# Interface substitutions in a minibinder against a TraR/DksA family regulator

The binder covers a largely helical surface on a TraR/DksA family transcriptional regulator from Micromonosporaceae. One part, in the target's N-terminal half, mixes leucines with charged and amide side chains; the other, nearer the C-terminus, is a small hydrophobic patch with polar edges. The 73-residue binder lays two helices across this surface.

Target sequence: MMTHTLNDRTALLRELLERQLAEHTNQLAELTVHSRQPDQGGRDPDTLRQLIEGARQGVADVTQALKRMSEGSYGVCEACGHDIPTARLEILPAARHCVPCQQRR

Starting binder sequence: QRSRLLKKREILRFYSQKLRKAIPRLLRFLRELRESSGGRSAAARREAIKEALKTFLHEAQDILRQMERALNQ

Structure prediction before any mutation:
Amino acid sequence: MMTHTLNDRTALLRELLERQLAEHTNQLAELTVHSRQPDQGGRDPDTLRQLIEGARQGVADVTQALKRMSEGSYGVCEACGHDIPTARLEILPAARHCVPCQQRR
Amino acid sequence: QRSRLLKKREILRFYSQKLRKAIPRLLRFLRELRESSGGRSAAARREAIKEALKTFLHEAQDILRQMERALNQ
Repeated sequence: MMTHTLNDRTALLRELLERQLAEHTNQLAELTVHSRQPDQGGRDPDTLRQLIEGARQGVADVTQALKRMSEGSYGVCEACGHDIPTARLEILPAARHCVPCQQRR
Repeated sequence: QRSRLLKKREILRFYSQKLRKAIPRLLRFLRELRESSGGRSAAARREAIKEALKTFLHEAQDILRQMERALNQ
């Protein structure tokens, strides 16, 4: 009987994604505050812009993964339509592709 | 000159943190597979280990590529 295990893993992955969303959101908020200061938190403007974009991408990826969970499509490779291996999702919960499809990108 | 080193350090720190967050998940998953008596077979356990390691290595390569692009700007 493995139904319990699958449901437990999805719930655990959702909690992990919610923590990642909070972390990316906090990072984005901190960087945005620094970008509005005269000294930009002691950071180079181009570097700060790149870090902000990275944090935005993190929010987008995690938000999409959570949306796919609510829609029932979480864990399905967006390129080939096959299941993304559970082991891959444990390491990268916001993964959108299986390894072969990710490598072709 | 000093400013360029600080930029590179911040870029390296940002991207290395992505790996640092993935490492505990990898180690915990590998430990769970090793200790699980509920695994279906040794072959299934080996495949899960391979998939987790491939995922981590590919992510490290992707982070390296992103880092190189950012450092070359």

All structures and binding effects described here are a model's predictions, presumably reasonable but not measured. Each step modifies the running best, initially the starting design, and substitutions always refer to the binder.

## K7H+E10D+F14Y+E32K

In helix 1, K7 lies against target D44, F14 touches target Q27, L51 and G54, and E10 and E32 form salt bridges with target R43 and R9, respectively. The variant ranks about level with the start and is not kept. H7 hydrogen-bonds to target T47, D10 retains its bridge, Y14 keeps most of the ring's contacts, and K32 pairs with target E90. These exchanges may roughly balance.

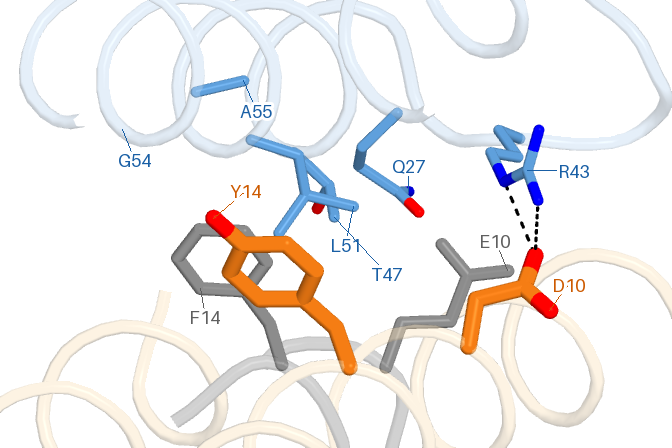
F14Y and E10D near target Q27, R43 and L51, with old side chains gray, new ones orange and target residues blue. Throughout, dashed lines are the polar contacts of just the one model drawn; a bond that most other predictions lack is treated as absent in the text.

## R25F+E32L+A52K+E59R

R25 touches target L16 and hydrogen-bonds to the backbone of target I91, while E32 pairs with target R9. On helix 2, A52 and E59 meet target I91 and L92, respectively. The predicted loss is large, and the binder cannot be placed reliably. Removing the hydrogen bond or pushing a charge against the hydrophobic patch could be responsible.

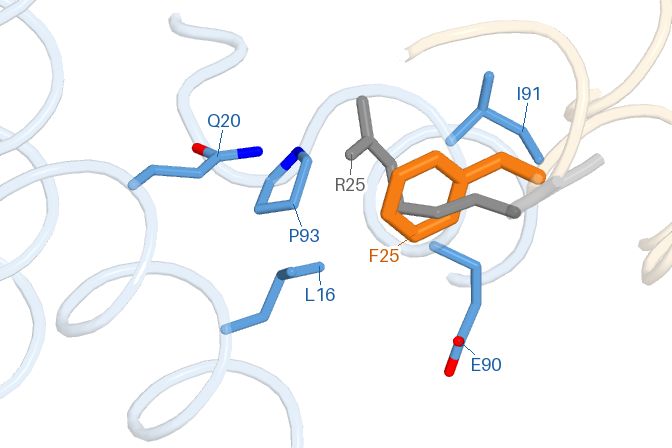
R25F, overlaid on the earlier pose, near target L16 and I91.

## F29K

The ring of F29, in helix 1, rests on target A87 and E90. Lysine ranks worse and leaves the binding geometry uncertain. Since this substitution stands alone, it suggests that nonpolar coverage here is worth more than a possible charge pair with target E90.

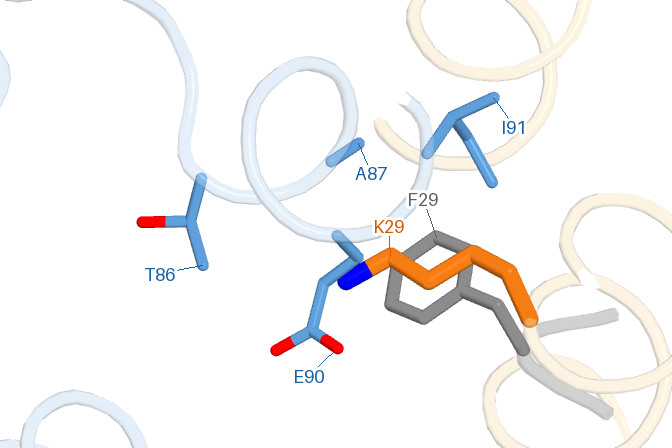
F29K, overlaid on the earlier pose, beside target A87, E90 and I91.

## E10D+F14H+E32W+R40W

E10 and E32 pair with target arginines, F14 covers target Q27 and L51, and the loop residue R40 has no stable partner. Together the substitutions give a predicted loss, with no dependable pose. The smaller, more polar histidine may cover the leucine poorly, although its effect is not isolated.

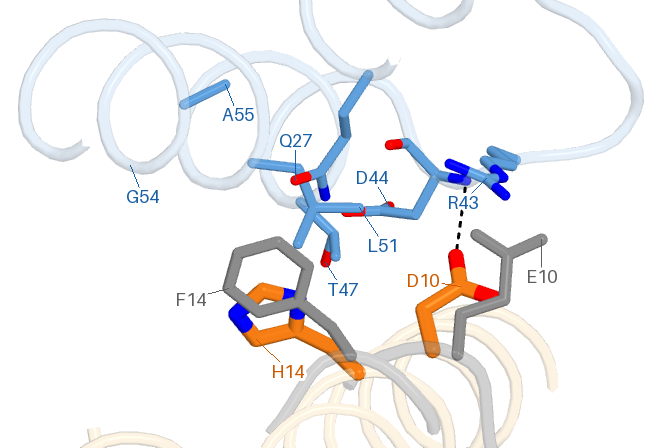
E10D and F14H near target Q27, R43 and L51.

## E51Y

E51, in helix 2, sits against target P85 and A87. The ranking is essentially unchanged, so the start remains the running best. Tyrosine touches target P85, R88 and V99 and hydrogen-bonds to the valine's backbone, but these new contacts bring no evident advantage.

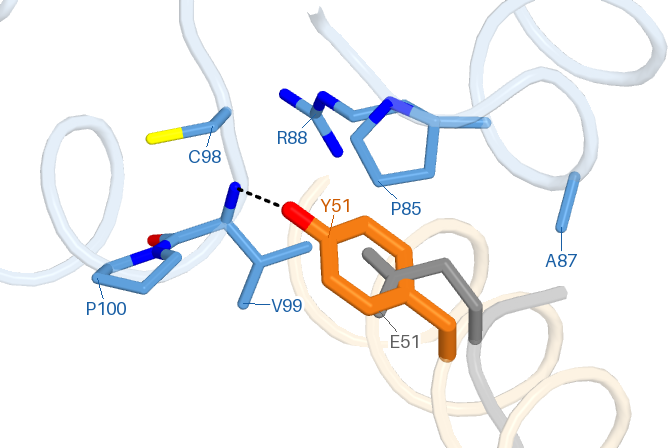
E51Y among target P85, R88 and V99.

## A22M+E51M+A52V+H58M

A22, in helix 1, makes no lasting contact. Along helix 2, E51 meets target P85 and A87, A52 meets target I91, and H58 meets target Q102 and Q103. This combination ranks far worse. No trustworthy pose emerges, so crowding by the branched valine at position 52 is only one possible cause.

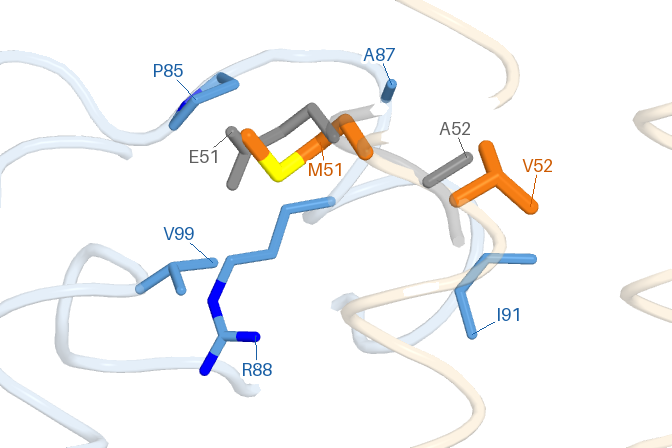
E51M and A52V near target P85, A87 and I91.

## E10L+P24E

E10 forms its salt bridge with target R43, while P24, also in helix 1, has no consistent contact. The pair brings a large predicted gain and becomes the running best. L10 settles against target L31 and L51, and binder R13 gains a salt bridge to target E30. Leucine plausibly suits this nonpolar site, and removing proline may regularize the helix; either or both could account for the gain.

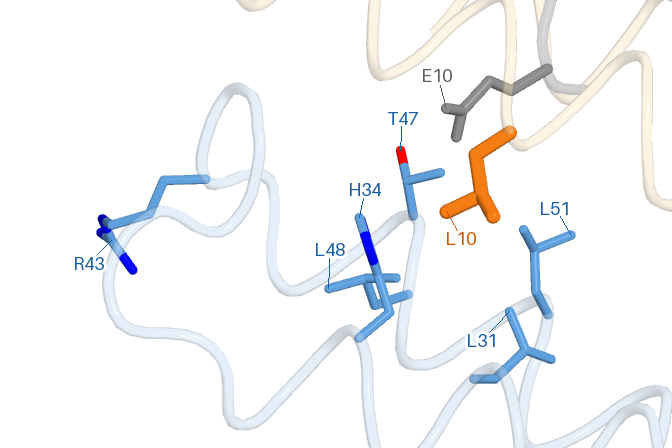
E10L near target L31, R43 and L51.

## K18R

K18, in helix 1, only grazes target Q27. Arginine ranks better and is carried forward. It hydrogen-bonds to target Q27 and the backbone of target G54, while binder R28 gains contact with target L16. With the charge unchanged, the benefit probably comes from the guanidinium group's reach and additional donors.

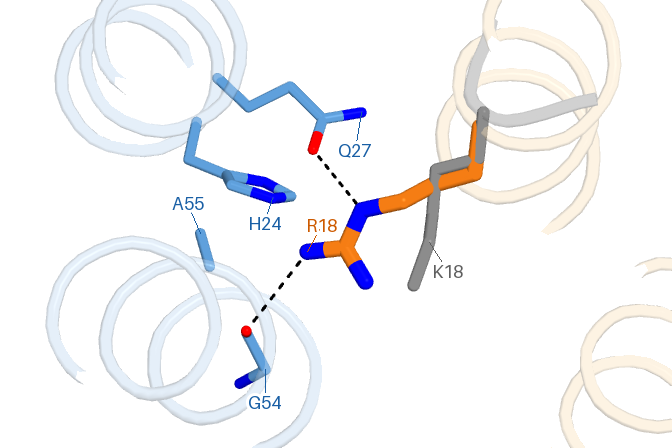
K18R beside target Q27 and G54.

## F14Q+L26F+E51K+A52I

F14 now lies against target Q27, L31 and L51. L26 and A52 both touch target I91, and E51 spans target P85, A87 and R88. A large predicted loss follows, and the binder's placement becomes uncertain. Glutamine may give up hydrophobic packing, while two enlarged side chains may crowd target I91.

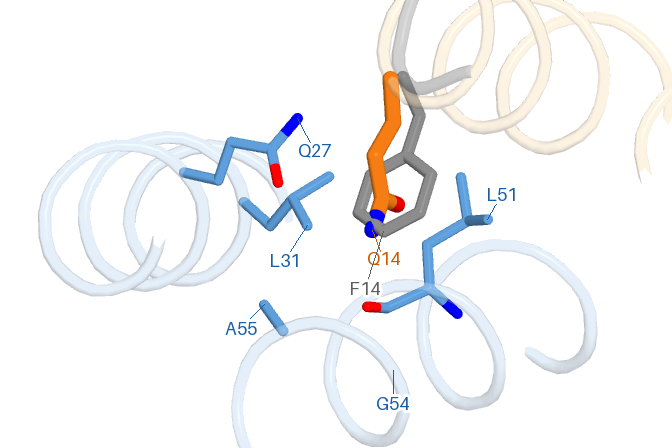
F14Q, overlaid on the earlier pose, near target Q27, L31 and L51.

## E32R+E51D

E32 pairs with target R9 but lies near the like-charged target E90; E51 contacts target P85, A87 and R88. There is no clear predicted gain or loss, and the pair is set aside. R32 bridges to target E90 and touches target L12, whereas the shorter D51 retains only target P85. The effects may cancel, or both may be small.

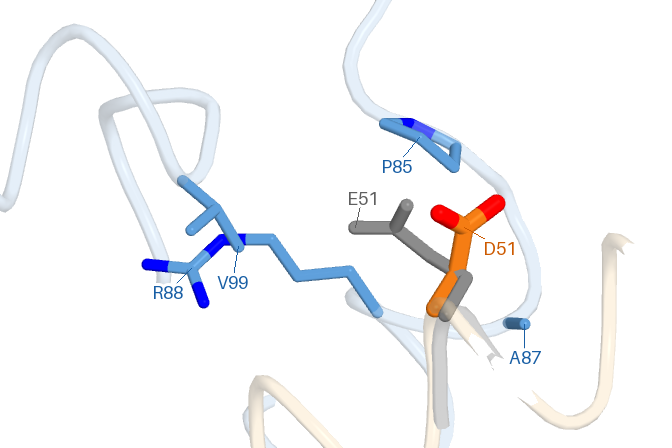
E51D near target P85, A87 and R88.

## L10F

In the running best, L10 leans on target L51. Phenylalanine ranks far worse. Its ring reaches target L31, H34, R43 and L51, but binder R18 loses its bond to target G54, and binder K7 and R28 lose contact with target T47 and L16, respectively. The bulky ring appears to gain local packing by displacing helix 1.

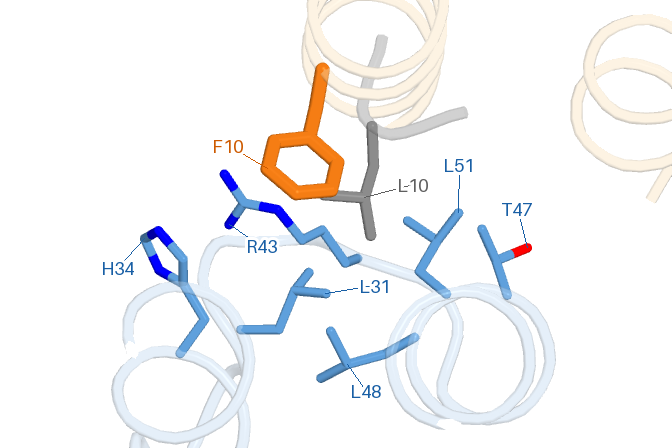
L10F among target L31, H34, R43 and L51.

## R13I+Q17G+R28H+A52I

R13 pairs with target E30, Q17 hydrogen-bonds to target Q27, R28 touches target L16 near target R19, and A52 abuts target I91. The result is a large predicted loss without a credible pose. Lost polar contacts, a helix loosened by glycine and added bulk at position 52 are all plausible contributors.

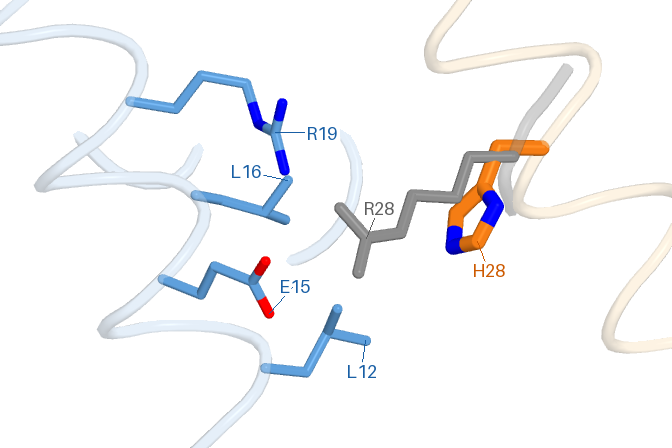
R28H near target L16 and R19.

## F56K+E59F

On helix 2, F56 has marginal contact with target I91, and E59 rests against target L92. The variant ranks far worse, and its pose is unresolved. These modest contacts do not explain so large a change; F56 may instead support the binder's own fold.

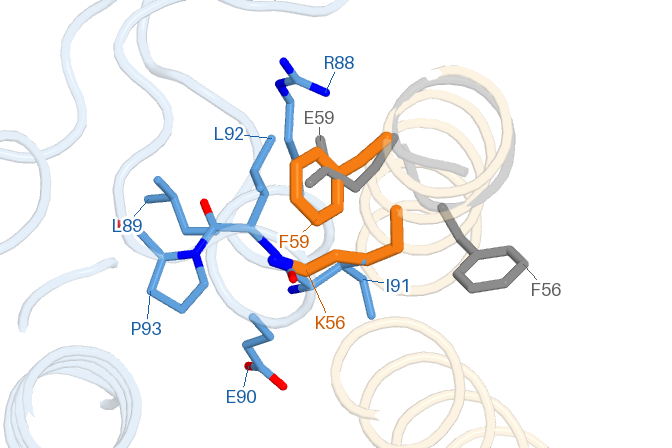
E59F and F56K, overlaid on the earlier pose, near target I91 and L92.

## S3T+R18Y

S3, early in helix 1, brushes target G42, while R18 links target Q27 and G54. This step ranks worse. T3 behaves much like serine, but Y18 trades the arginine's bonds for packing and a hydrogen bond with target H24, making it the likelier cause.

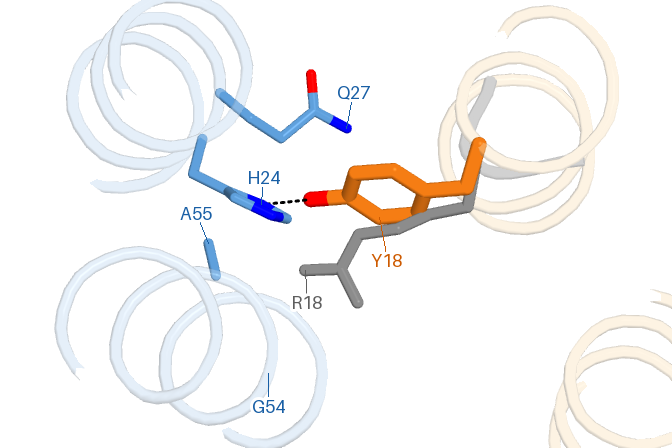
R18Y near target H24, Q27 and G54.

## L10M+G39S

L10 contacts target L51, and G39, at the end of helix 1, has no regular partner. The ranking holds about steady, and neither substitution is retained. M10 touches target T47, L48 and L51, suggesting that a flexible hydrophobic chain fits where a rigid ring does not.

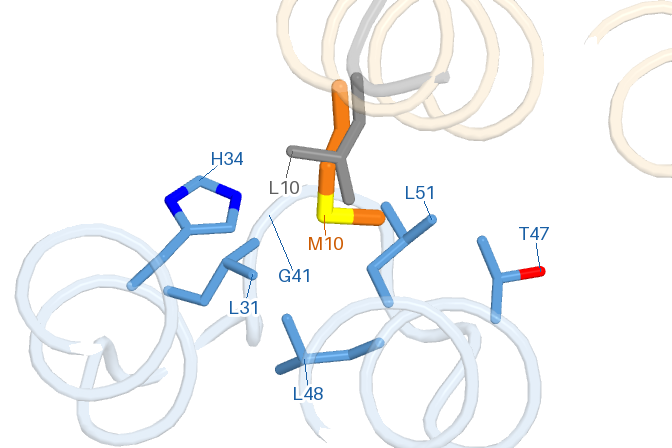
L10M beside target T47, L48 and L51.

## L6E+E32R+G39Q+H58M

In helix 1, L6 skims target G42 and R43, E32 pairs with target R9 near target E90, and G39 lacks a partner. H58 touches target V99 and hydrogen-bonds to target Q103. The combination gives a predicted gain and becomes the running best. R32 again meets target E90 and L12, M58 lies against target V99, Q102 and Q103, and E6 and Q39 make little or no contact. Relieved repulsion and methionine packing may help, but neither is isolated, and both substitutions appear earlier in combinations that bring no gain.

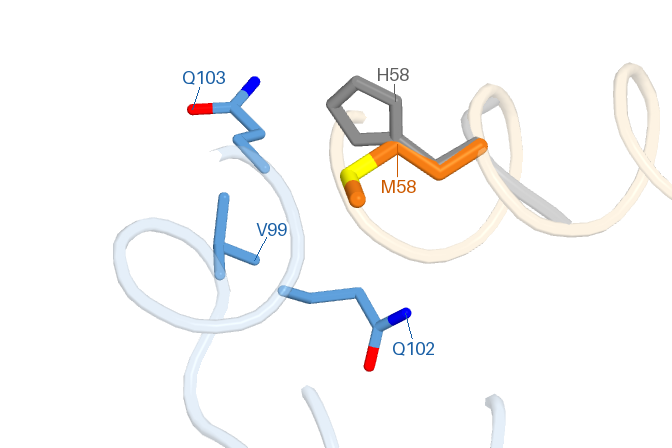
H58M against target V99, Q102 and Q103.

## The resulting design

The best design overall carries L6E+E10L+K18R+P24E+E32R+G39Q+H58M. It ranks far better than the start, and its interface is predicted with confidence.

Final binder sequence: QRSRLEKKRLILRFYSQRLRKAIERLLRFLRRLRESSGQRSAAARREAIKEALKTFLMEAQDILRQMERALNQ

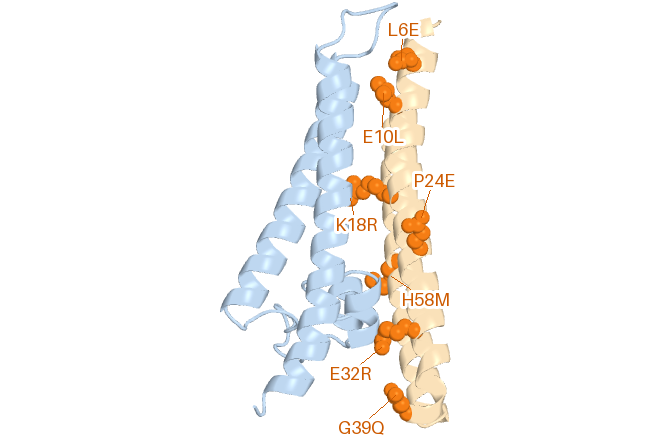
The final complex, with the target pale blue, the binder pale orange and side chains that differ from the start as orange spheres.

## What the target wants from a binder

Around target L31, H34 and L51, the predictions favor leucine or methionine at binder position 10, with F14 alongside. Polar residues line this region: binder R13 pairs with target E30, and binder Q17 bonds to target Q27. Arginine is preferred at position 18, although its hydrogen bonds are not evident in the final model.

Target I91 is enclosed by binder R25, L26, F29, A52 and T55. Here the predictions favor keeping the ring at position 29 and, more tentatively, a small residue at 52: every enlargement ranks far worse, though always alongside other substitutions. At the edges, the favored design places R32 against target E90 and M58 against target V99, while position 51 tolerates tyrosine or aspartate.

The predictions argue against phenylalanine at position 10, lysine at 29, probably tyrosine at 18 and possibly proline within helix 1. Overall, they favor side chains that fit their sites without disturbing the rest of the interface over those that simply touch more of the target.